Student: The target is the RNA polymerase sigma-70 factor from Bacteroidota: MVDEVLNIELRNGSPNGYEKLYSLTSARLKNYCKLFLKDDALVEDMVQNAYIRLWEKRKLIHPEKSVESLLFTIIRNQCLNYLRDRKLAFESFSIDENPWSDLQHLYQIDFSGSEEKTLEEQLFETLKSAIANLPERQSQILIKCKVEGRKQKEVADELGISLKAVEKSLAKSKNQLREILQSRFPEFAVLIVFLLK

The starting binder is: MRRLLRSLLRAVDRAFDYYGGEHDDDEVISFLVDFFVPRIPDDDGGFSPEERREILRRIFSRLIRFYRILDKVRFLIFFDDDDDDRR

Co-folded model of the target and the binder:
């Protein structure tokens, strides 16, 4: 979101504008910086320096453009420069062997590359078919709760079953759908397990 | 390979949390490439630095594409829609 009034205040060096910007953005910048750095004091320093650098470049702020995007660029460059300068070892990244053959294999997985249906279309077609093949009561509960957005308690009352039974049915459906997706898209199995817990 | 994929996917997930959906995928991809290139050990001379960046860029582009699709599925089907309270 672009706040042109705030951006003008920032361009003019308004202390009030920078205080507002800090309150709106600092937590996200700190979390971002933690992707690079484990030392909390260093993270605080990097975030503070990003605002100082923004202030130094304040005349380049365009009222129509995202200042937050500029802050992320500044902090990314600071963190990458710090890591490059320190020549940090790769020990915190657990790779037991040279990863480049694995990475090139991943790069080439789409060789068969007949993308006649998009990956999104394939995934949603798989889900639609899987839901249709669930036992009827299980499918009804899933559709009413997740597709129609109804509260689980309302669905339980409508179907004359306990809330616990609805919860159990949903958990079973989620497990079955996850298994089907893993089978259909084995190259993304790790991502499926990670995201669809 | 499984450990490598888990590390890459964790980084994608954290990057999306930090960008909040306001940033385009090219910005996230550039960040991830810049983060991982210096953290991966040099190979035995099989790839130039430019080739390494391109390999990572394409891998992350593909992972982010599938991540966004799965994230939609997560919110539609796997996310708990209780009223603010856990049961």

Tutor: All structures and outcomes here are predictions, with no experiments behind them.

Student: The binder's phenylalanine 31, in helix 2, has no steady target contact. Does changing it to leucine improve, impair or maintain binding?

Tutor: It likely maintains predicted binding, so the start remains the incumbent. The pose shifts, but Leu31 finds no steady partner either.

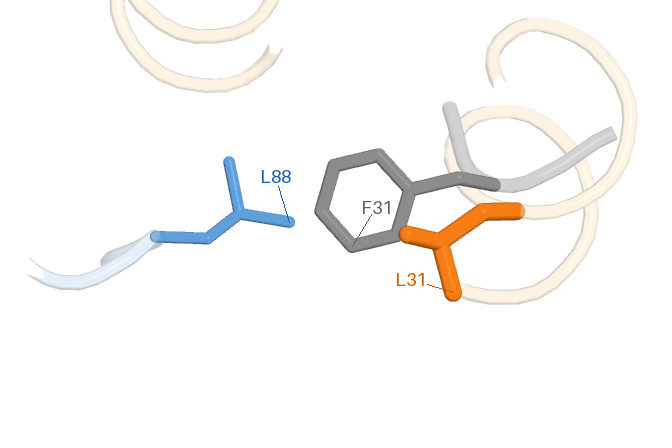
Phenylalanine 31 to leucine near target Leu88, with the old side chain gray, the new orange and the target blue. These views use one predicted model apiece and draw its polar contacts as dashes; the description keeps to bonds found in a majority of the models.

Student: Take phenylalanine 31 to methionine, isoleucine 40 to methionine and phenylalanine 47 to asparagine. In the binder's loop, Ile40 touches target Pro99 and Trp100, and Phe47 touches Trp100 and Gln104. Gain or loss?

Tutor: A predicted wash, so the incumbent stays. Met40 also reaches target Ile95, Asn47 only grazes its partners, and Met31 has none. Added and lost packing may cancel.

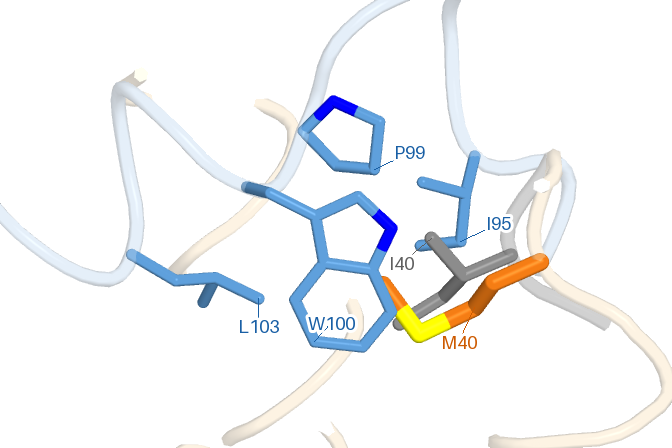
Isoleucine 40 to methionine, with target Ile95, Pro99 and Trp100.

Student: Consider aspartate 13 to leucine, phenylalanine 35 to glutamate and phenylalanine 47 to leucine. Asp13, in helix 1, lies against target Phe194, Phe35 has no steady contact, and Phe47 meets Trp100 and Gln104. Does this variant hold more tightly?

Tutor: The prediction says yes, and it becomes the incumbent. Leu13 keeps Phe194, Glu35 stays free, and Leu47 makes only faint contact. Leucine plausibly suits an aromatic neighbor better than a carboxylate does, though no change is isolated.

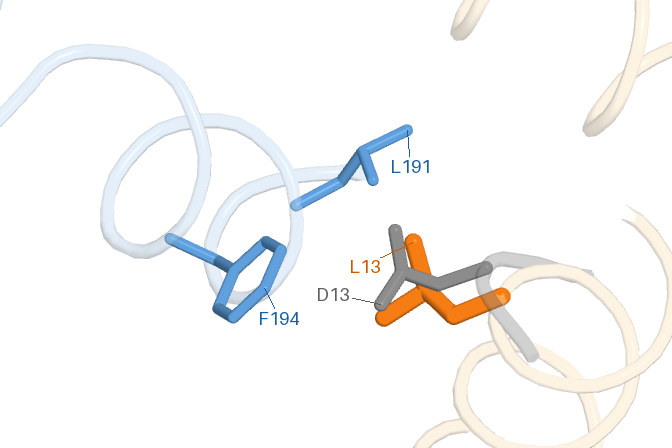
Aspartate 13 to leucine, with target Leu191 and Phe194.

Student: What about aspartate 17 to asparagine, isoleucine 40 to valine, arginine 62 to lysine and isoleucine 77 to proline? Asp17 is free, Ile40 meets target Pro99 and Trp100, Arg62 meets Leu119, and Ile77 brushes Leu127 and its surroundings. A stronger partner?

Tutor: No, a far weaker one is predicted, with no reliable pose, and the incumbent stays. Proline lacks a backbone hydrogen-bond donor and could disrupt helix 3, but the other changes may contribute.

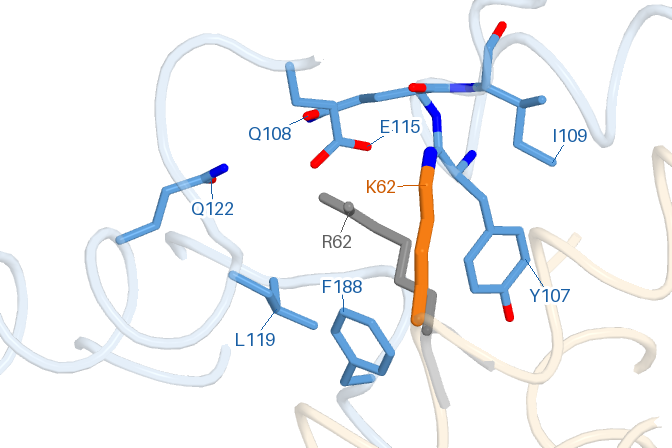
Arginine 62 to lysine, laid onto the earlier pose, with target Glu115, Leu119 and Phe188.

Student: Try leucine 4 to isoleucine, aspartate 42 to leucine and leucine 70 to valine. Leu4 touches target Leu103, Asp42 grazes Trp100, and Leu70, in helix 3, nestles against Leu191, Ile192, Leu195 and Leu196. Does binding improve?

Tutor: No, predicted binding declines, so we keep the incumbent. Ile4 adds target Phe93, Pro99 and Asp102, and Leu42 brushes Ile95, but Val70 retains only Leu195. Valine may be too short for that hydrophobic patch.

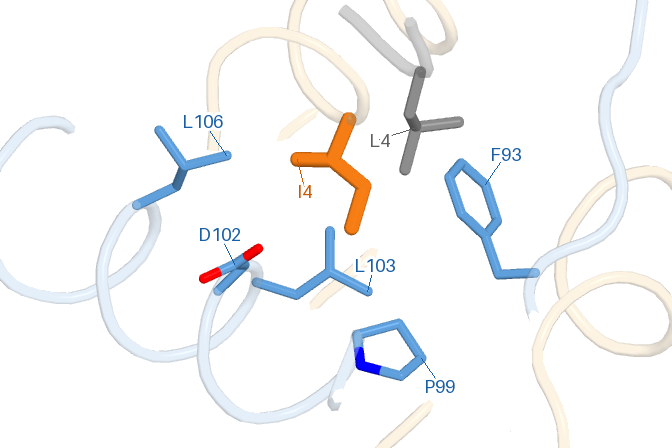
Leucine 4 to isoleucine, with target Phe93, Pro99, Asp102 and Leu103.

Student: Estimate the effect of arginine 3 to lysine, leucine 63 to methionine, aspartate 71 to phenylalanine and valine 73 to asparagine. Arg3 and Asp71 lack steady contacts, Leu63 meets target Phe188, and Val73 meets Leu127.

Tutor: It likely impairs binding in the model, and is dropped. No trustworthy pose emerges, so I can only guess that polar Asn73 suits the target's Leu127 poorly.

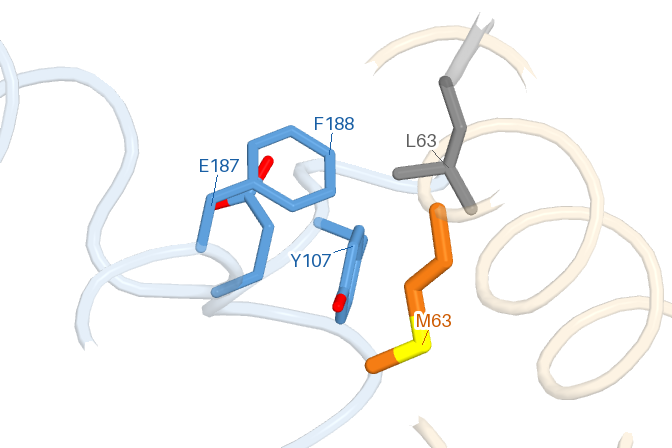
Leucine 63 to methionine, with target Tyr107, Glu187 and Phe188.

Student: Is arginine 14 to lysine, with aspartate 43 to glycine and glutamate 54 to aspartate, a gain or a loss? Only Asp43 has a steady partner, target Trp100.

Tutor: Seemingly neither, by prediction, and the incumbent stands. Lys14 meets target Phe36 and Phe90 and hydrogen-bonds to Ala89's backbone, while Gly43 skims Asn98 and Asp54 skims Tyr107. New contacts need not add up to a gain.

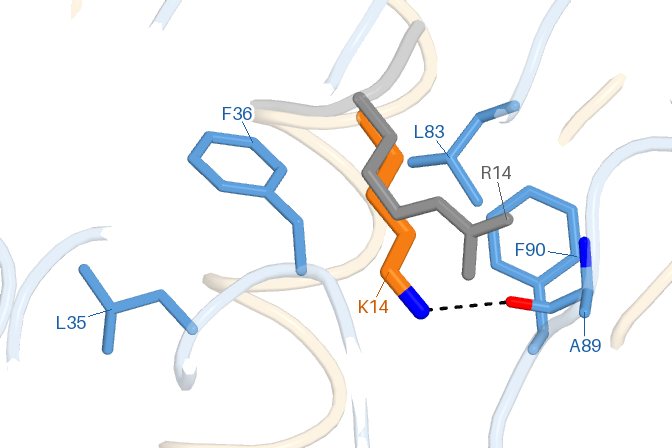
Arginine 14 to lysine, with target Phe36, Ala89 and Phe90.

Student: Take alanine 15 to phenylalanine, aspartate 26 to glutamate and leucine 76 to glutamine. Ala15 and Asp26 are free, and Leu76, in helix 3, grazes target Lys146. A tighter hold?

Tutor: Yes, the predicted grip tightens, making this the incumbent. Gln76 hydrogen-bonds to the backbone of target Lys146, which leucine's side chain cannot do. That may explain it, although Phe15 and Glu26, still without partners, could act through the fold.

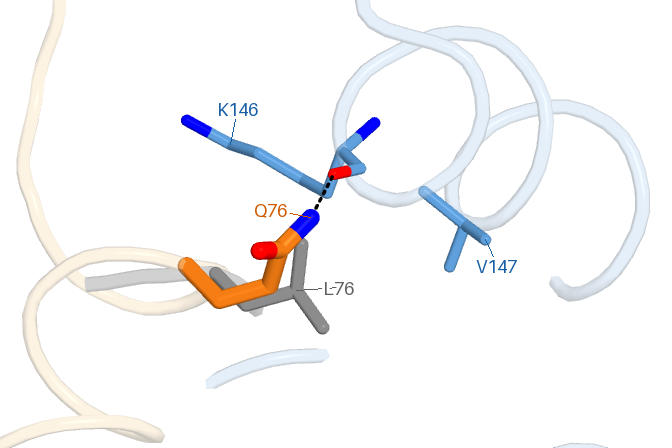
Leucine 76 to glutamine, with target Lys146 and Val147.

Student: Do serine 7 to glutamate, phenylalanine 31 to arginine and arginine 58 to histidine make a stronger partner? Ser7 touches target Phe93, Phe31 is free, and Arg58 lies along Tyr107 and hydrogen-bonds to it.

Tutor: No, a weaker one is predicted, and the incumbent holds. Glu7 and Arg31 have no steady contact, and His58 gives up Tyr107 to graze Asp110. The lost contacts may matter, and nearby target glutamates may repel Glu7.

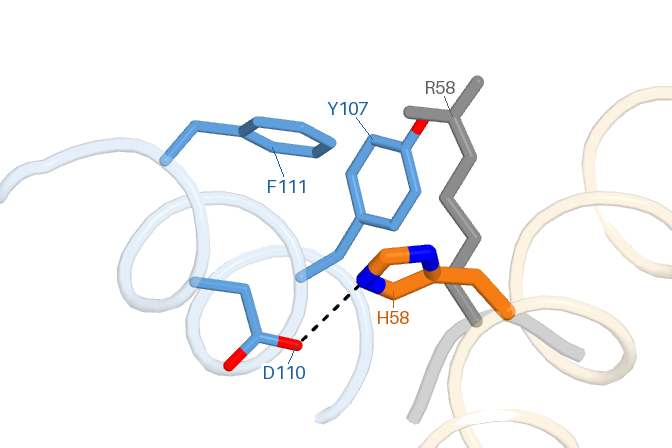
Arginine 58 to histidine, with target Tyr107, Asp110 and Phe111.

Student: Consider methionine 1 to asparagine, aspartate 34 to glutamate and leucine 70 to methionine. Met1 touches target Asp102, His105 and Leu106, Asp34 is free, and Leu70 covers Leu191, Ile192, Leu195 and Leu196. Is binding improved?

Tutor: Predicted binding is on a par, so nothing carries forward. Asn1 keeps only Asp102, Glu34 stays free, and Met70 reaches target Leu123, Leu191 and Leu196. Methionine seems long enough to serve where valine falls short.

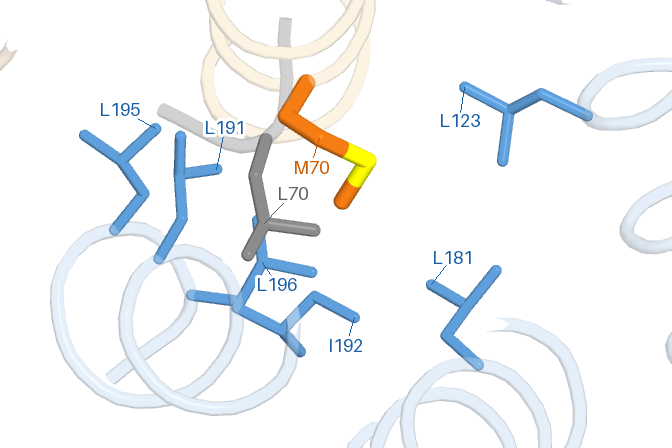
Leucine 70 to methionine, with target Leu123, Leu191 and Leu196.

Student: Estimate serine 7 to arginine, histidine 23 to tyrosine, proline 38 to valine and isoleucine 69 to leucine. Ser7 meets target Phe93, His23 and Pro38 lack partners, and Ile69 meets Leu119, Glu120 and Leu123.

Tutor: It likely improves binding in the model, and becomes the incumbent. Arg7 keeps Phe93, forms salt bridges with target Glu91 and Glu97, and hydrogen-bonds to nearby backbone. Tyr23 reaches target Phe36 and Leu80, Val38 stays free, and Leu69 loses Leu123. Charge pairing, aromatic packing and a helix relieved of proline could all contribute.

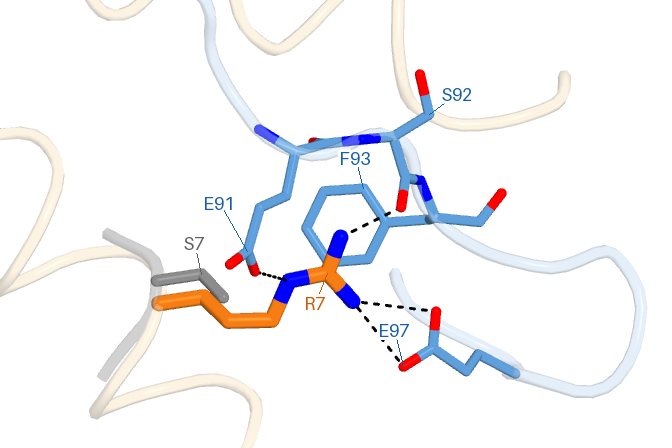
Serine 7 to arginine, with target Glu91, Ser92, Phe93 and Glu97.

Student: Take arginine 14 to histidine, arginine 39 to lysine, leucine 56 to lysine and phenylalanine 66 to leucine. Arg14 brushes target Leu88 and Ala89, Arg39 meets Phe90, Leu56 meets Trp100 and Leu103, and Phe66 meets Leu119, Phe185 and Phe188. Gain or loss?

Tutor: A large predicted loss, with no dependable pose, so it is discarded. Lys56 would put charge against a hydrophobic surface, and Leu66 would shrink an aromatic anchor. Either could be responsible.

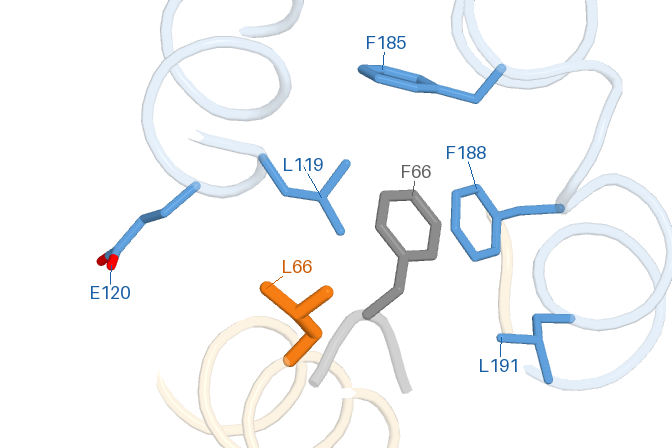
Phenylalanine 66 to leucine, laid onto the earlier pose, with target Leu119, Phe185 and Phe188.

Student: The binder's loop residue Glu22 rests on target Leu35. Does glutamate 22 to arginine alone tighten the hold?

Tutor: Seemingly not; the predicted grip loosens, and the incumbent stays. Arg22 only skims target Lys34 and Leu35. Lost packing or repulsion from the lysine may be the cause in this setting.

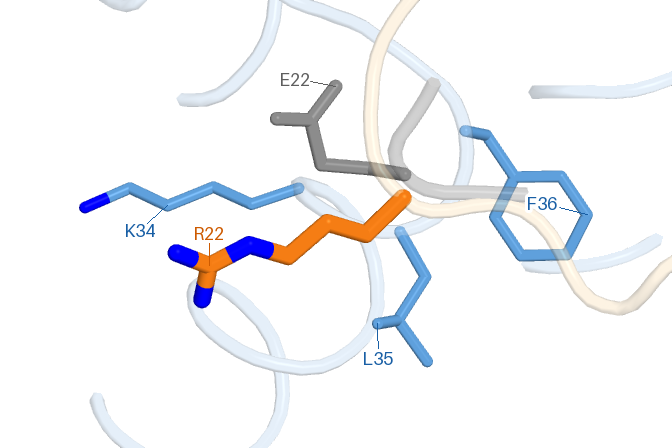
Glutamate 22 to arginine, with target Lys34, Leu35 and Phe36.

Student: What about arginine 6 to isoleucine, arginine 39 to tryptophan, aspartate 42 to tryptophan and aspartate 85 to glutamate? Arg6 touches target Val190, Arg39 touches Phe90, Asp42 is free, and Asp85 pairs with Lys151. A stronger partner?

Tutor: No, a weaker one by prediction, so it is set aside. Ile6 keeps Val190 and Trp42 reaches target Trp100 and Leu103, but Trp39 leaves Phe90 and Glu85 loses the salt bridge. The pose shifts, perhaps to accommodate the bulky rings.

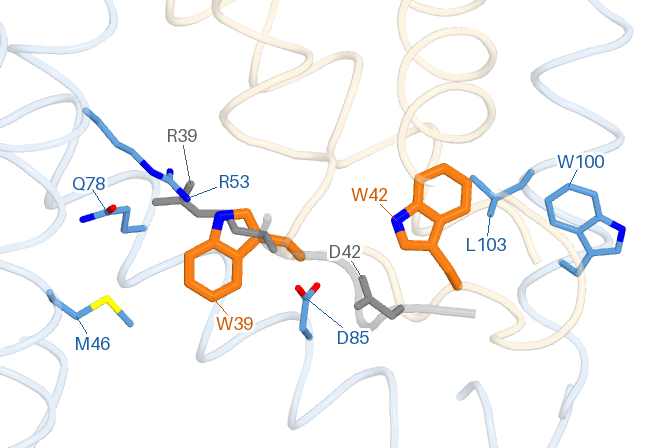
Arginine 39 to tryptophan and aspartate 42 to tryptophan, with target Arg53, Asp85, Trp100 and Leu103.

Student: Leu9, in the binder's helix 1, touches target Phe188, Val190 and Leu191. Does leucine 9 to serine improve binding?

Tutor: Yes, predicted binding improves, and this becomes the incumbent. Ser9 keeps Val190 and Leu191, while the binder's Arg62 takes up Phe188. A smaller side chain may let the helices settle better, though the contacts don't establish why.

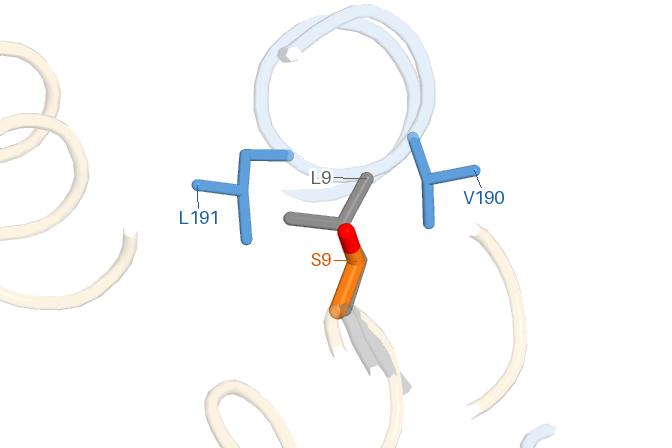
Leucine 9 to serine, with target Val190 and Leu191.

Student: Estimate arginine 2 to serine, glutamate 22 to arginine and phenylalanine 31 to leucine. None of these binder residues currently has a steady contact.

Tutor: It likely maintains predicted binding, leaving the incumbent in place. Ser2 stays free, Arg22 meets target Leu35, and Leu31 meets Leu83. The earlier cost of Arg22 may depend on context, or be offset here.

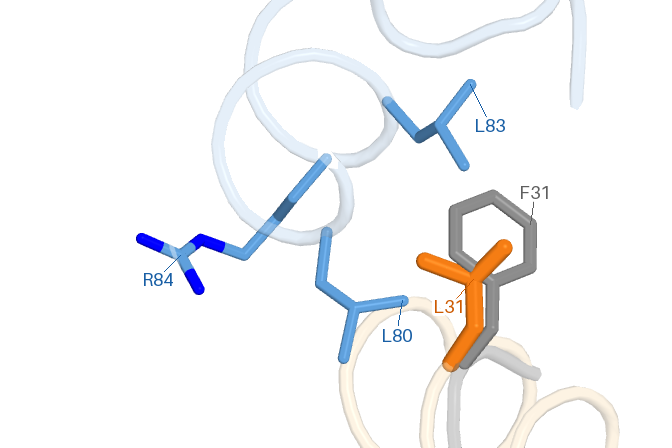
Phenylalanine 31 to leucine, with target Leu80, Leu83 and Arg84.

Student: Take leucine 8 to threonine, tyrosine 19 to arginine and arginine 58 to tyrosine. Leu8 brushes target Leu103, Tyr19 is free, and Arg58 lies against Tyr107 with a hydrogen bond. Gain or loss?

Tutor: A predicted loss, so the incumbent remains. Thr8 and Arg19 lack partners, and Tyr58 moves to target Tyr32. The binder's Leu4 also loses target Phe93 and Pro99, so the shifted pose may seat helix 1 less well.

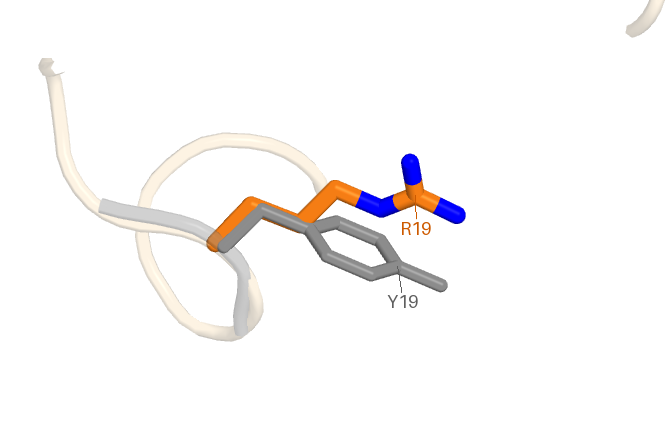
Tyrosine 19 to arginine, with no target residue near enough to draw.

Student: Consider leucine 4 to isoleucine, arginine 7 to serine and tyrosine 19 to asparagine. Leu4 touches target Phe93, Pro99, Asp102 and Leu103, Arg7 touches Phe93 and pairs with Glu91 and Glu97, and Tyr19 is free. A tighter hold?

Tutor: Seemingly not; the predicted grip stays similar, and the incumbent stays. Ile4 keeps the same partners, Ser7 keeps Phe93 and hydrogen-bonds to Glu91, and Asn19 grazes target Phe36 and Leu83. Arg7's salt bridges therefore look dispensable, as does binder Arg58's hydrogen bond to Tyr107, which also disappears.

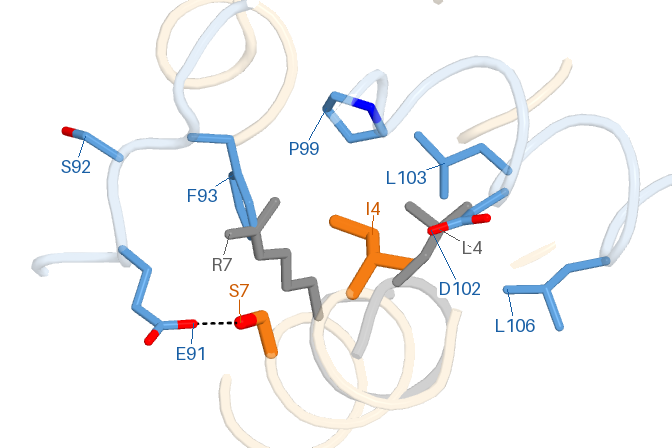
Leucine 4 to isoleucine and arginine 7 to serine, with target Glu91, Phe93, Pro99 and Leu103.

Student: Which design is best overall?

Tutor: The leucine 9 to serine variant, predicted to bind far better than the start, with a confident interface: MRRLLRRLSRAVLRFFDYYGGEYDDEEVISFLVDEFVVRIPDDDGGLSPEERREILRRIFSRLIRFYRLLDKVRFQIFFDDDDDDRR

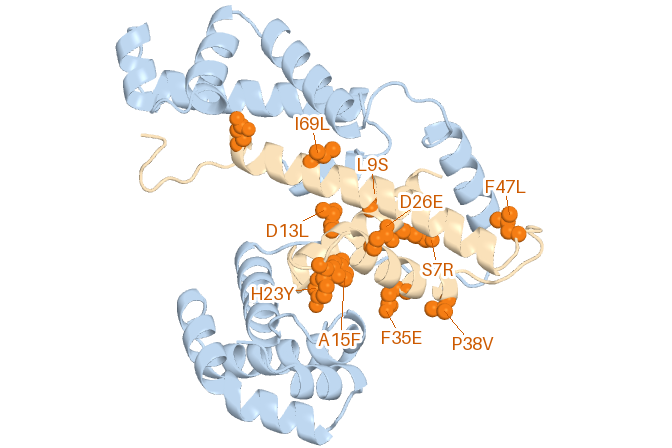
The final complex, target pale blue and binder pale orange, with side chains that differ from the start as orange spheres.

Student: What does this target want from a binder?

Tutor: The predictions favor covering two hydrophobic regions. The binder's Leu4, Ile40, Leu56 and Ile59 cover target Phe93, Pro99, Trp100 and Leu103. Its Leu13, Phe66 and Leu70 cover the patch that includes target Phe185, Phe188, Leu191 and Phe194, with Val73 on Leu127.

They also favor small serine at binder position 9, the only gain traced to a single change. Around the edges, they lean toward arginine or serine at 7, arginine at 58 beside target Tyr107, and glutamine at 76 for Lys146's backbone.

The likely things to avoid in the binder are proline in helix 3, charged or polar residues at 56 and 73, shorter side chains at 66 and 70, glutamate at 7, and paired tryptophans at 39 and 42. Each appears alongside other changes, so these warnings remain inferences.